# Shaping a minibinder for a Rivularia helix-turn-helix protein

The starting design is an 86-residue minibinder that lays a loop and its third helix against a helix-turn-helix protein from Rivularia sp. PCC 7116. All structures and binding effects here, however plausible, are computed rather than measured.

Target: MRNLDMKFKLREIREARGYTRQKLAEECKVSISTIQDYENDTRKQFARELLIRFCELLDCTPNDLFEITDNAKAA

Starting binder: SNLSKKEKKEKKKETEKLEKKQMKLLKKLLKMRKKGASKAELQKVIKQQDAIGLQIGEIIGKPGEAQYPAPVLAPLLNIIWALRQQ

The predicted pose of the binder on its target:
Amino acid sequence: MRNLDMKFKLREIREARGYTRQKLAEECKVSISTIQDYENDTRKQFARELLIRFCELLDCTPNDLFEITDNAKAA
Amino acid sequence: SNLSKKEKKEKKKETEKLEKKQMKLLKKLLKMRKKGASKAELQKVIKQQDAIGLQIGEIIGKPGEAQYPAPVLAPLLNIIWALRQQ
Repeated sequence: MRNLDMKFKLREIREARGYTRQKLAEECKVSISTIQDYENDTRKQFARELLIRFCELLDCTPNDLFEITDNAKAA
Repeated sequence: SNLSKKEKKEKKKETEKLEKKQMKLLKKLLKMRKKGASKAELQKVIKQQDAIGLQIGEIIGKPGEAQYPAPVLAPLLNIIWALRQQ
């Protein structure tokens, strides 16, 4: 069985919708550093309510935020 | 916030246990949805997942924020999103 991983695509969607990091941070009431942290795709945990807010503001679905990628991983 | 290597390892182990519980609850949600469970029934299980998510939040320094790993959160959000469209 192949090990699967998920990529968080916030940067791509934010840019496609014409949002700056600053604008998204302001509307989500979080810091720009928080937005950068999410976009760098290094997080192991995600805040559920913030992702819902991203979907609302960027007019996307949760499926748009996540991409499954193939990744070699020892289990 | 400069945790020792041992402390970081113990926190990771603790969160992984909680994330496994969230995965089990996700599997339960998916079954319930297939069987036609009501919105209210699904919300009860989602509340259990959120309670665990708040525990994870406390561990990683994000109190008050229910935290989820991507493999749990992506399918969970799709369920929540569908419920909001009703």

In the binder's loop, Ala66 and Tyr68 form backbone hydrogen bonds with target Arg48 and Phe46. Along its third helix, Ala70, Leu73, Ala74, Leu77 and Trp81 cover a largely hydrophobic surface. Binder Asp50 and Arg84 form salt bridges with target Arg48 and Glu56. Each trial alters the parent, the best design so far.

## Trial 1: Q67E, Y68L, A70I

Q: What do Q67E, Y68L and A70I do?

A: Predicted binding is weaker. In the parent, Gln67 rests on target Gln45 and Ala47, Tyr68 on Arg48, and Ala70 on Met6, Phe46 and Phe66. The variant cannot be placed reliably, so its contacts are unknown.

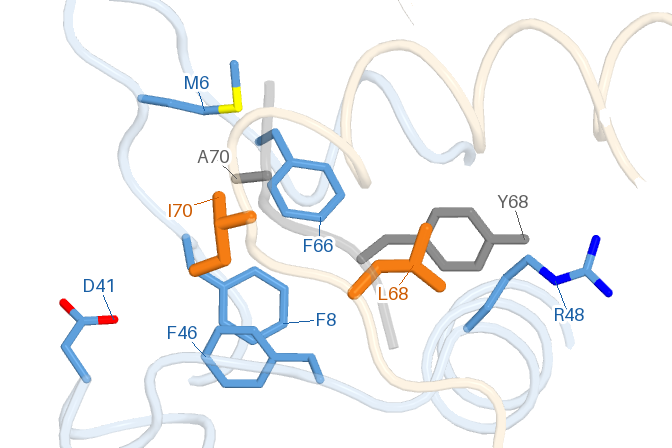
A70I and Y68L, with old side chains gray and new ones orange, near target Met6, Phe46, Arg48 and Phe66 in blue. These views use one predicted model apiece and draw its polar contacts as dashes; the text counts only contacts that most of the models share.

## Trial 2: D50E, K62R, Q67R, L73Q

Q: How do D50E, K62R, Q67R and L73Q fare?

A: Computed binding drops sharply, with no dependable pose. Binder Leu73 normally sits against target Phe46, Arg48 and Leu51, where polar glutamine may fit poorly, though any of these swaps could contribute.

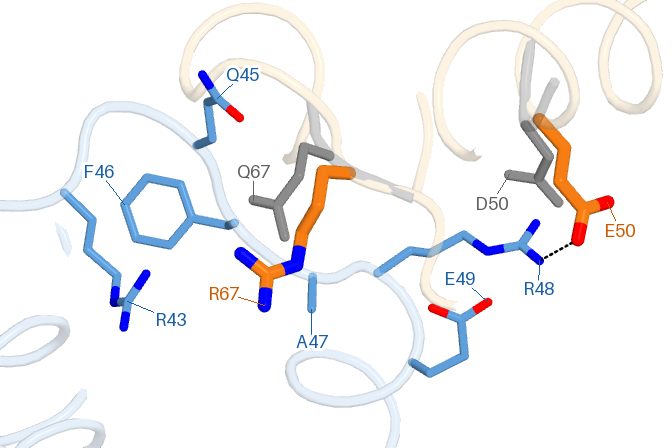
Q67R and D50E with target Gln45, Ala47 and Arg48.

## Trial 3: A66W, Q67W, W81F

Q: What follows from A66W, Q67W and W81F?

A: Predicted binding is far weaker, and the placement is uncertain. Two tryptophans may crowd the binder's loop, while Phe81 offers less surface for target Cys55, Glu56 and Pro62.

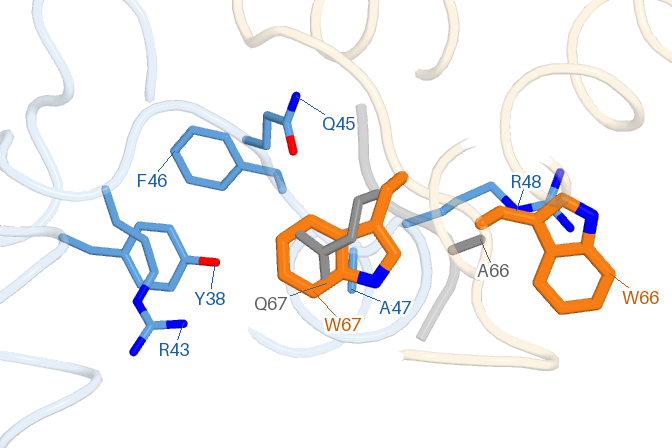
Q67W and A66W near target Gln45, Ala47 and Arg48.

## Trial 4: A66I, A70M

Q: What happens with A66I and A70M?

A: Computed binding goes up, and this becomes the parent. Binder Ile66 keeps the backbone bond to target Arg48. Met70 meets target Phe8 instead of Met6 and retains Phe46 and Phe66, so its flexible chain may fill this aromatic patch better. Binder Gln67 also gains a hydrogen bond to the Phe46 backbone. Neither swap is tested alone.

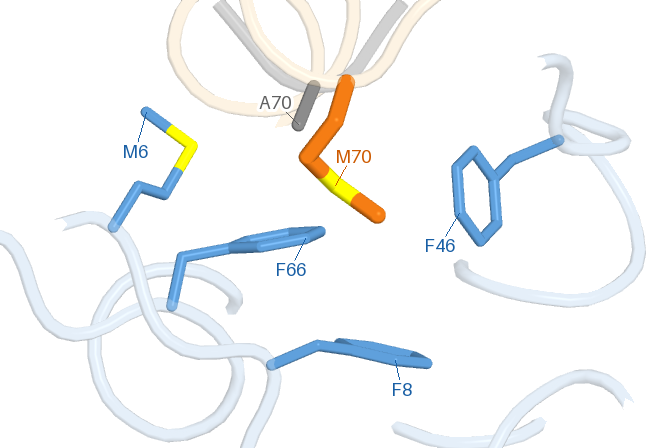
A70M among target Met6, Phe8, Phe46 and Phe66.

## Trial 5: K12P, L73Y, R84Y

Q: Where do K12P, L73Y and R84Y lead?

A: To much weaker predicted binding, without a trustworthy pose. Proline may disrupt the binder's first helix, Tyr73 may be too bulky beside target Phe46, and Tyr84 lacks the charge that pairs with target Glu56.

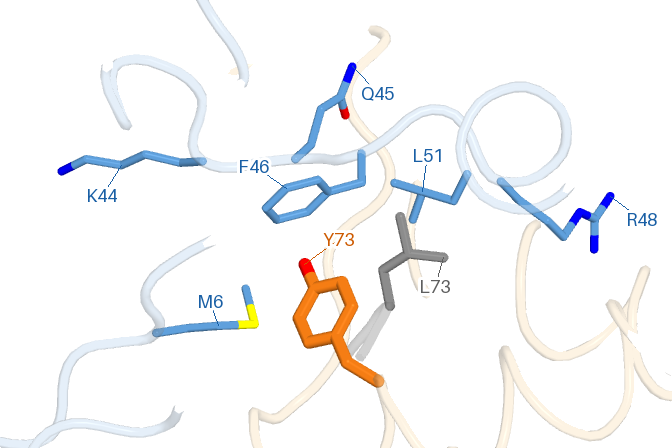
L73Y beside target Phe46, Arg48 and Leu51.

## Trial 6: Q67F, A74Q

Q: What about Q67F with A74Q?

A: Computed binding goes down. Binder Phe67 lies across target Gln45, Phe46 and Ala47 but gives up glutamine's hydrogen bond. Gln74 still meets target Met6 and Phe66, hydrophobic neighbours that may suit its amide poorly.

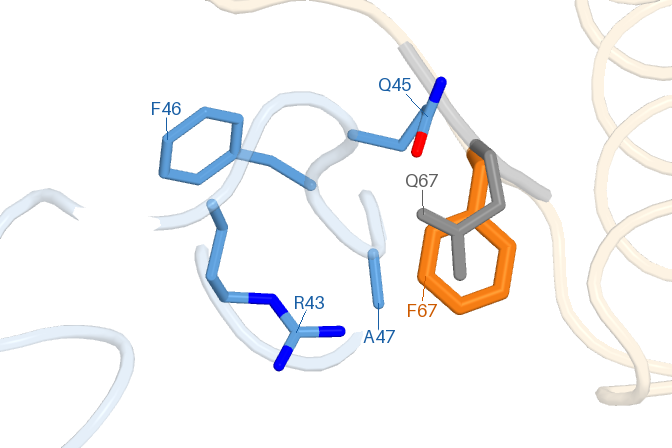
Q67F with target Gln45, Phe46 and Ala47.

## Trial 7: I46L, R84Y

Q: How does the parent respond to I46L and R84Y?

A: Predicted binding becomes far weaker, and docking is uncertain. Binder Ile46 only grazes target Arg48 in the parent, so losing the salt bridge from Arg84 to target Glu56 seems the likelier cause.

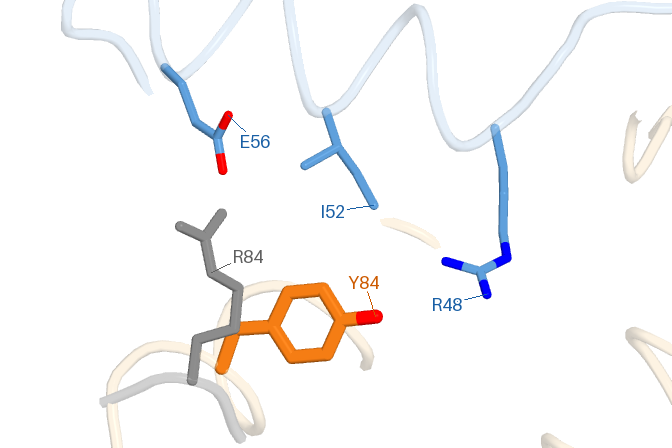
R84Y near target Ile52 and Glu56.

## Trial 8: I66L, P69I, P71A, I80T

Q: What comes of I66L, P69I, P71A and I80T?

A: Computed binding falls steeply, leaving no reliable pose. The parent's prolines have little target contact but may set the shape where loop meets helix. Thr80 also offers less hydrophobic surface where Ile80 brushes target Arg48 and Ile52.

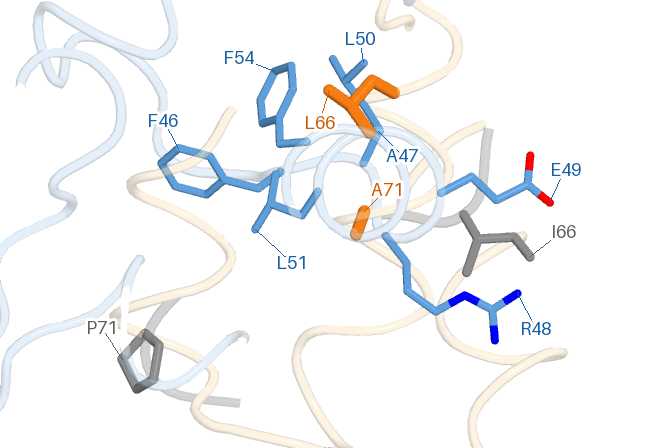
I66L and P71A laid onto the parent's pose, with target Phe46, Ala47 and Arg48.

## Trial 9: I66L, L73Q, N78H

Q: What is the effect of I66L, L73Q and N78H?

A: Predicted binding is much weaker, with the new contacts unresolved. Glutamine again replaces the leucine facing target Phe46 and Leu51, a plausible cost. His78 might also disturb the hydrogen bond to target Asn63.

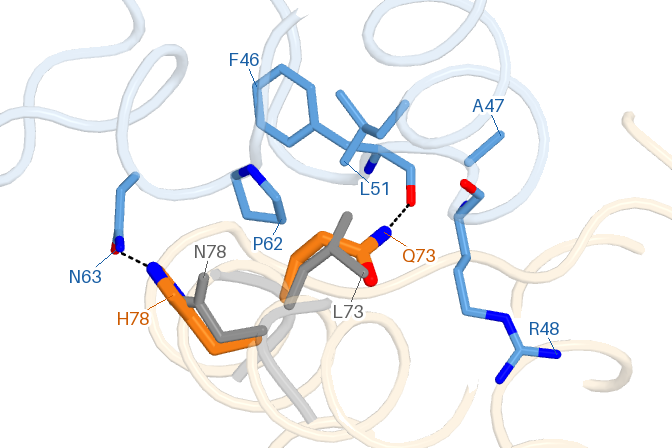
L73Q and N78H with target Phe46, Leu51 and Asn63.

## Trial 10: L30Q, Q67F, L73M, N78K

Q: How do L30Q, Q67F, L73M and N78K fare?

A: Predicted binding is stronger, and all four carry forward. Binder Met73 keeps leucine's contacts with target Phe46, Arg48 and Leu51. Lys78 retains the hydrogen bond to target Asn63 and adds packing there and on Pro62, while Gln30 makes no lasting contact. Phe67 sits as in trial 6, suggesting that A74Q caused that setback or that the swaps here offset a cost.

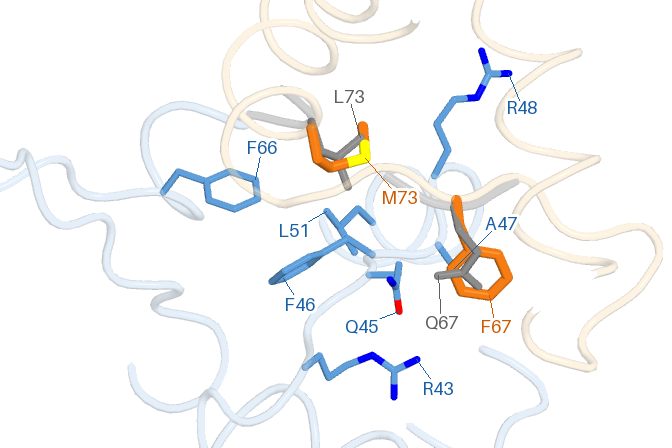
Q67F and L73M with target Gln45, Phe46, Ala47 and Leu51.

## Trial 11: T15V, L25I, P71G

Q: What do T15V, L25I and P71G do?

A: Computed binding rises, giving a new parent. In the binder's first helix, Val15 now brushes target Gln45 and Ile25 stays off the interface. Gly71 loses proline's faint touch on target Met6. These contacts do not explain the gain.

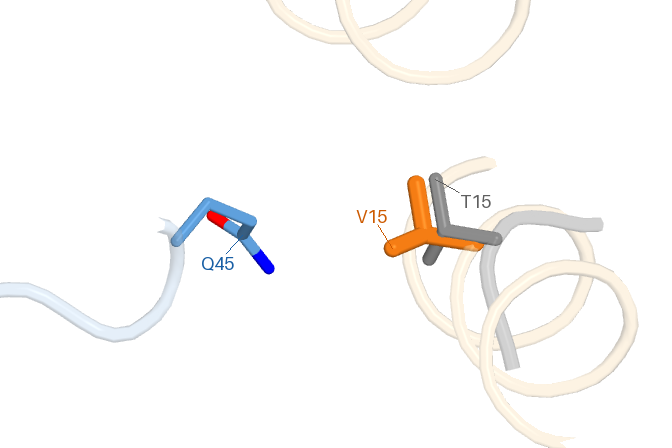
T15V beside target Gln45.

## Trial 12: I56V, I60E, F67W, M70N

Q: What happens with I56V, I60E, F67W and M70N?

A: Predicted binding is far weaker, and no convincing pose emerges. Short, polar Asn70 probably cannot replace methionine against target Met6, Phe46 and Phe66. The other swaps, all near target Gln45, may also matter.

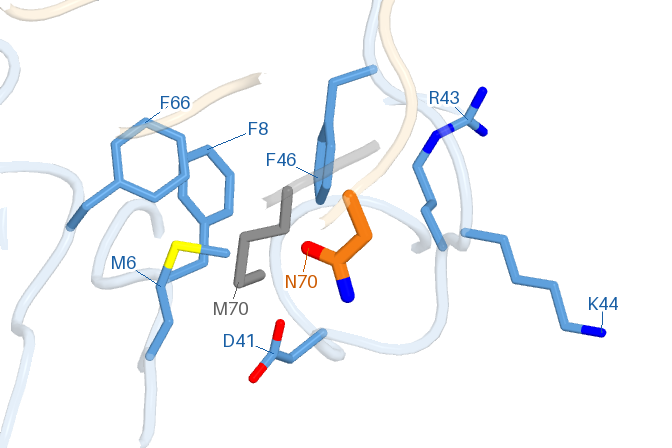
M70N with target Met6, Phe46 and Phe66.

## Trial 13: V15R, D50N, I60L, E65Q

Q: What follows from V15R, D50N, I60L and E65Q?

A: Computed binding goes down sharply. Neutral Asn50, in the binder's second helix, loses the salt bridge to target Arg48, the likeliest cause. Leu60 gains packing on target Gln45, but binder Leu77 and Ile80 lose theirs on target Ile52 and Arg48. Arg15 and Gln65 remain peripheral.

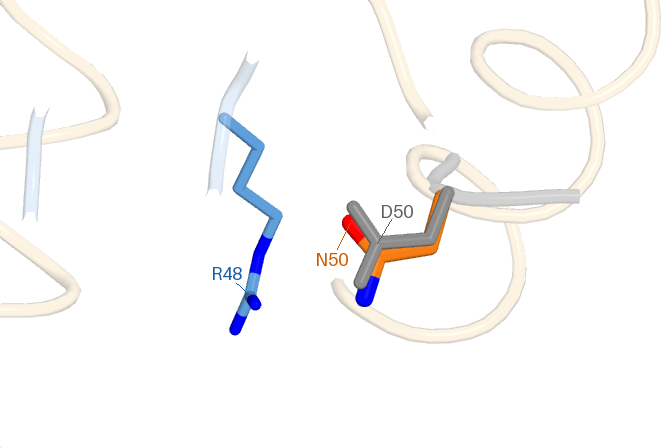
D50N beside target Arg48.

## Trial 14: I56F, P69I

Q: What about I56F with P69I?

A: Predicted binding is much weaker, with no settled placement. The parent's Ile56 only skims target Gln45, and its Pro69 skims Lys44 and Phe46, so altered binder shape seems likelier than lost contact.

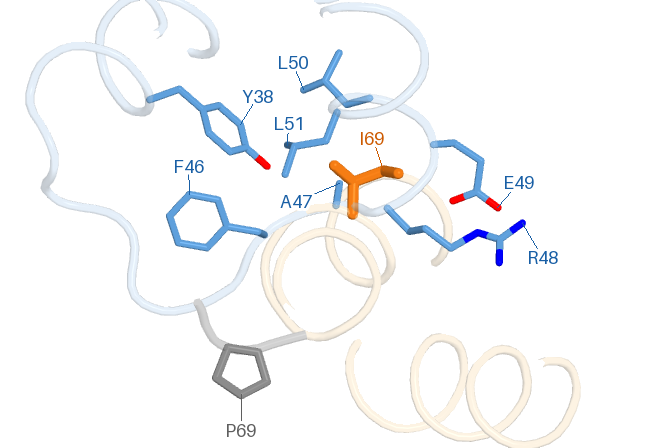
P69I laid onto the parent's pose, with target Phe46, Ala47 and Arg48.

## Trial 15: K12E, K62N, V72I

Q: What comes of K12E, K62N and V72I?

A: Computed binding is about the same, so the parent stays. Binder Glu12 complements the charge of target Lys44 but hardly reaches it. Binder positions 62 and 72 have no steady contact before or after.

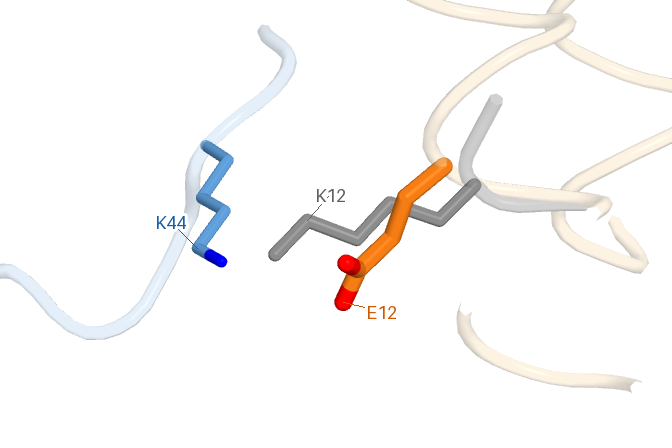
K12E near target Lys44.

## Trial 16: I46L, M70Y, R84N

Q: Where do I46L, M70Y and R84N lead?

A: To far weaker predicted binding. Binder Tyr70 gains hydrogen bonds to the backbone of target Met6, Lys7 and Phe8, but trades Phe66 packing for Phe8. Asn84 loses the salt bridge to target Glu56, and binder Leu46 and Asp50 have less contact with Arg48. The losses apparently outweigh the new bonds.

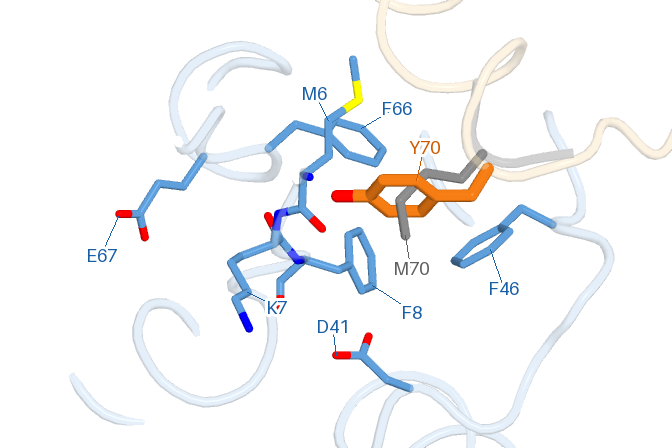
M70Y with target Met6, Lys7, Phe8 and Phe46.

## Trial 17: F67V, L77M, W81Y

Q: How do F67V, L77M and W81Y fare?

A: Computed binding falls a long way. Binder Val67 and Met77 keep the same partners, but the smaller Tyr81 loses target Glu56. Packing on target Arg48 and Asn63 also thins, while target Arg43 gains both a salt bridge from binder Glu65 and a nearby like charge from Lys62. A looser fit may be responsible.

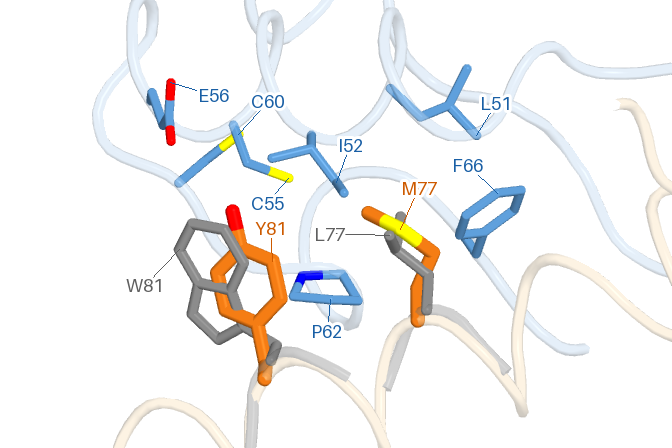
L77M and W81Y with target Leu51, Ile52, Cys55, Glu56 and Pro62.

## The resulting design

The best design comes from trial 11, with far stronger predicted binding than the start and a confidently modelled interface. It carries T15V, L25I, L30Q, A66I, Q67F, A70M, P71G, L73M and N78K.

Final binder: SNLSKKEKKEKKKEVEKLEKKQMKILKKLQKMRKKGASKAELQKVIKQQDAIGLQIGEIIGKPGEIFYPMGVMAPLLKIIWALRQQ

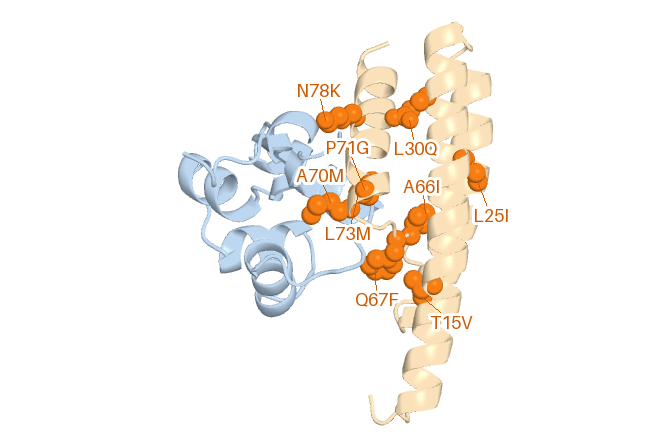
The final complex, with the target pale blue, the binder pale orange and side chains changed from the start as orange spheres.

## What this target wants

The predictions favor a hydrophobic helix face: binder Met70, Met73 and a small Ala74 over target Met6, Phe46, Leu51 and Phe66, then Leu77 and a large Trp81 around target Pro62. In the binder's loop, Ile66 and Tyr68 pair with the target backbone, with Phe67 packing between them.

They also favor charged partners, binder Asp50 for target Arg48 and binder Arg84 for target Glu56, alongside hydrogen bonds from binder Glu19 and Lys78 to target Gln45 and Asn63.

Changes to avoid in the binder include neutralizing either salt bridge, putting amides at 70, 73 or 74 or tyrosine at 70 or 73, adding tryptophan to the loop, shrinking Trp81 and replacing Pro69. Because every trial combines swaps, each of these preferences is an inference.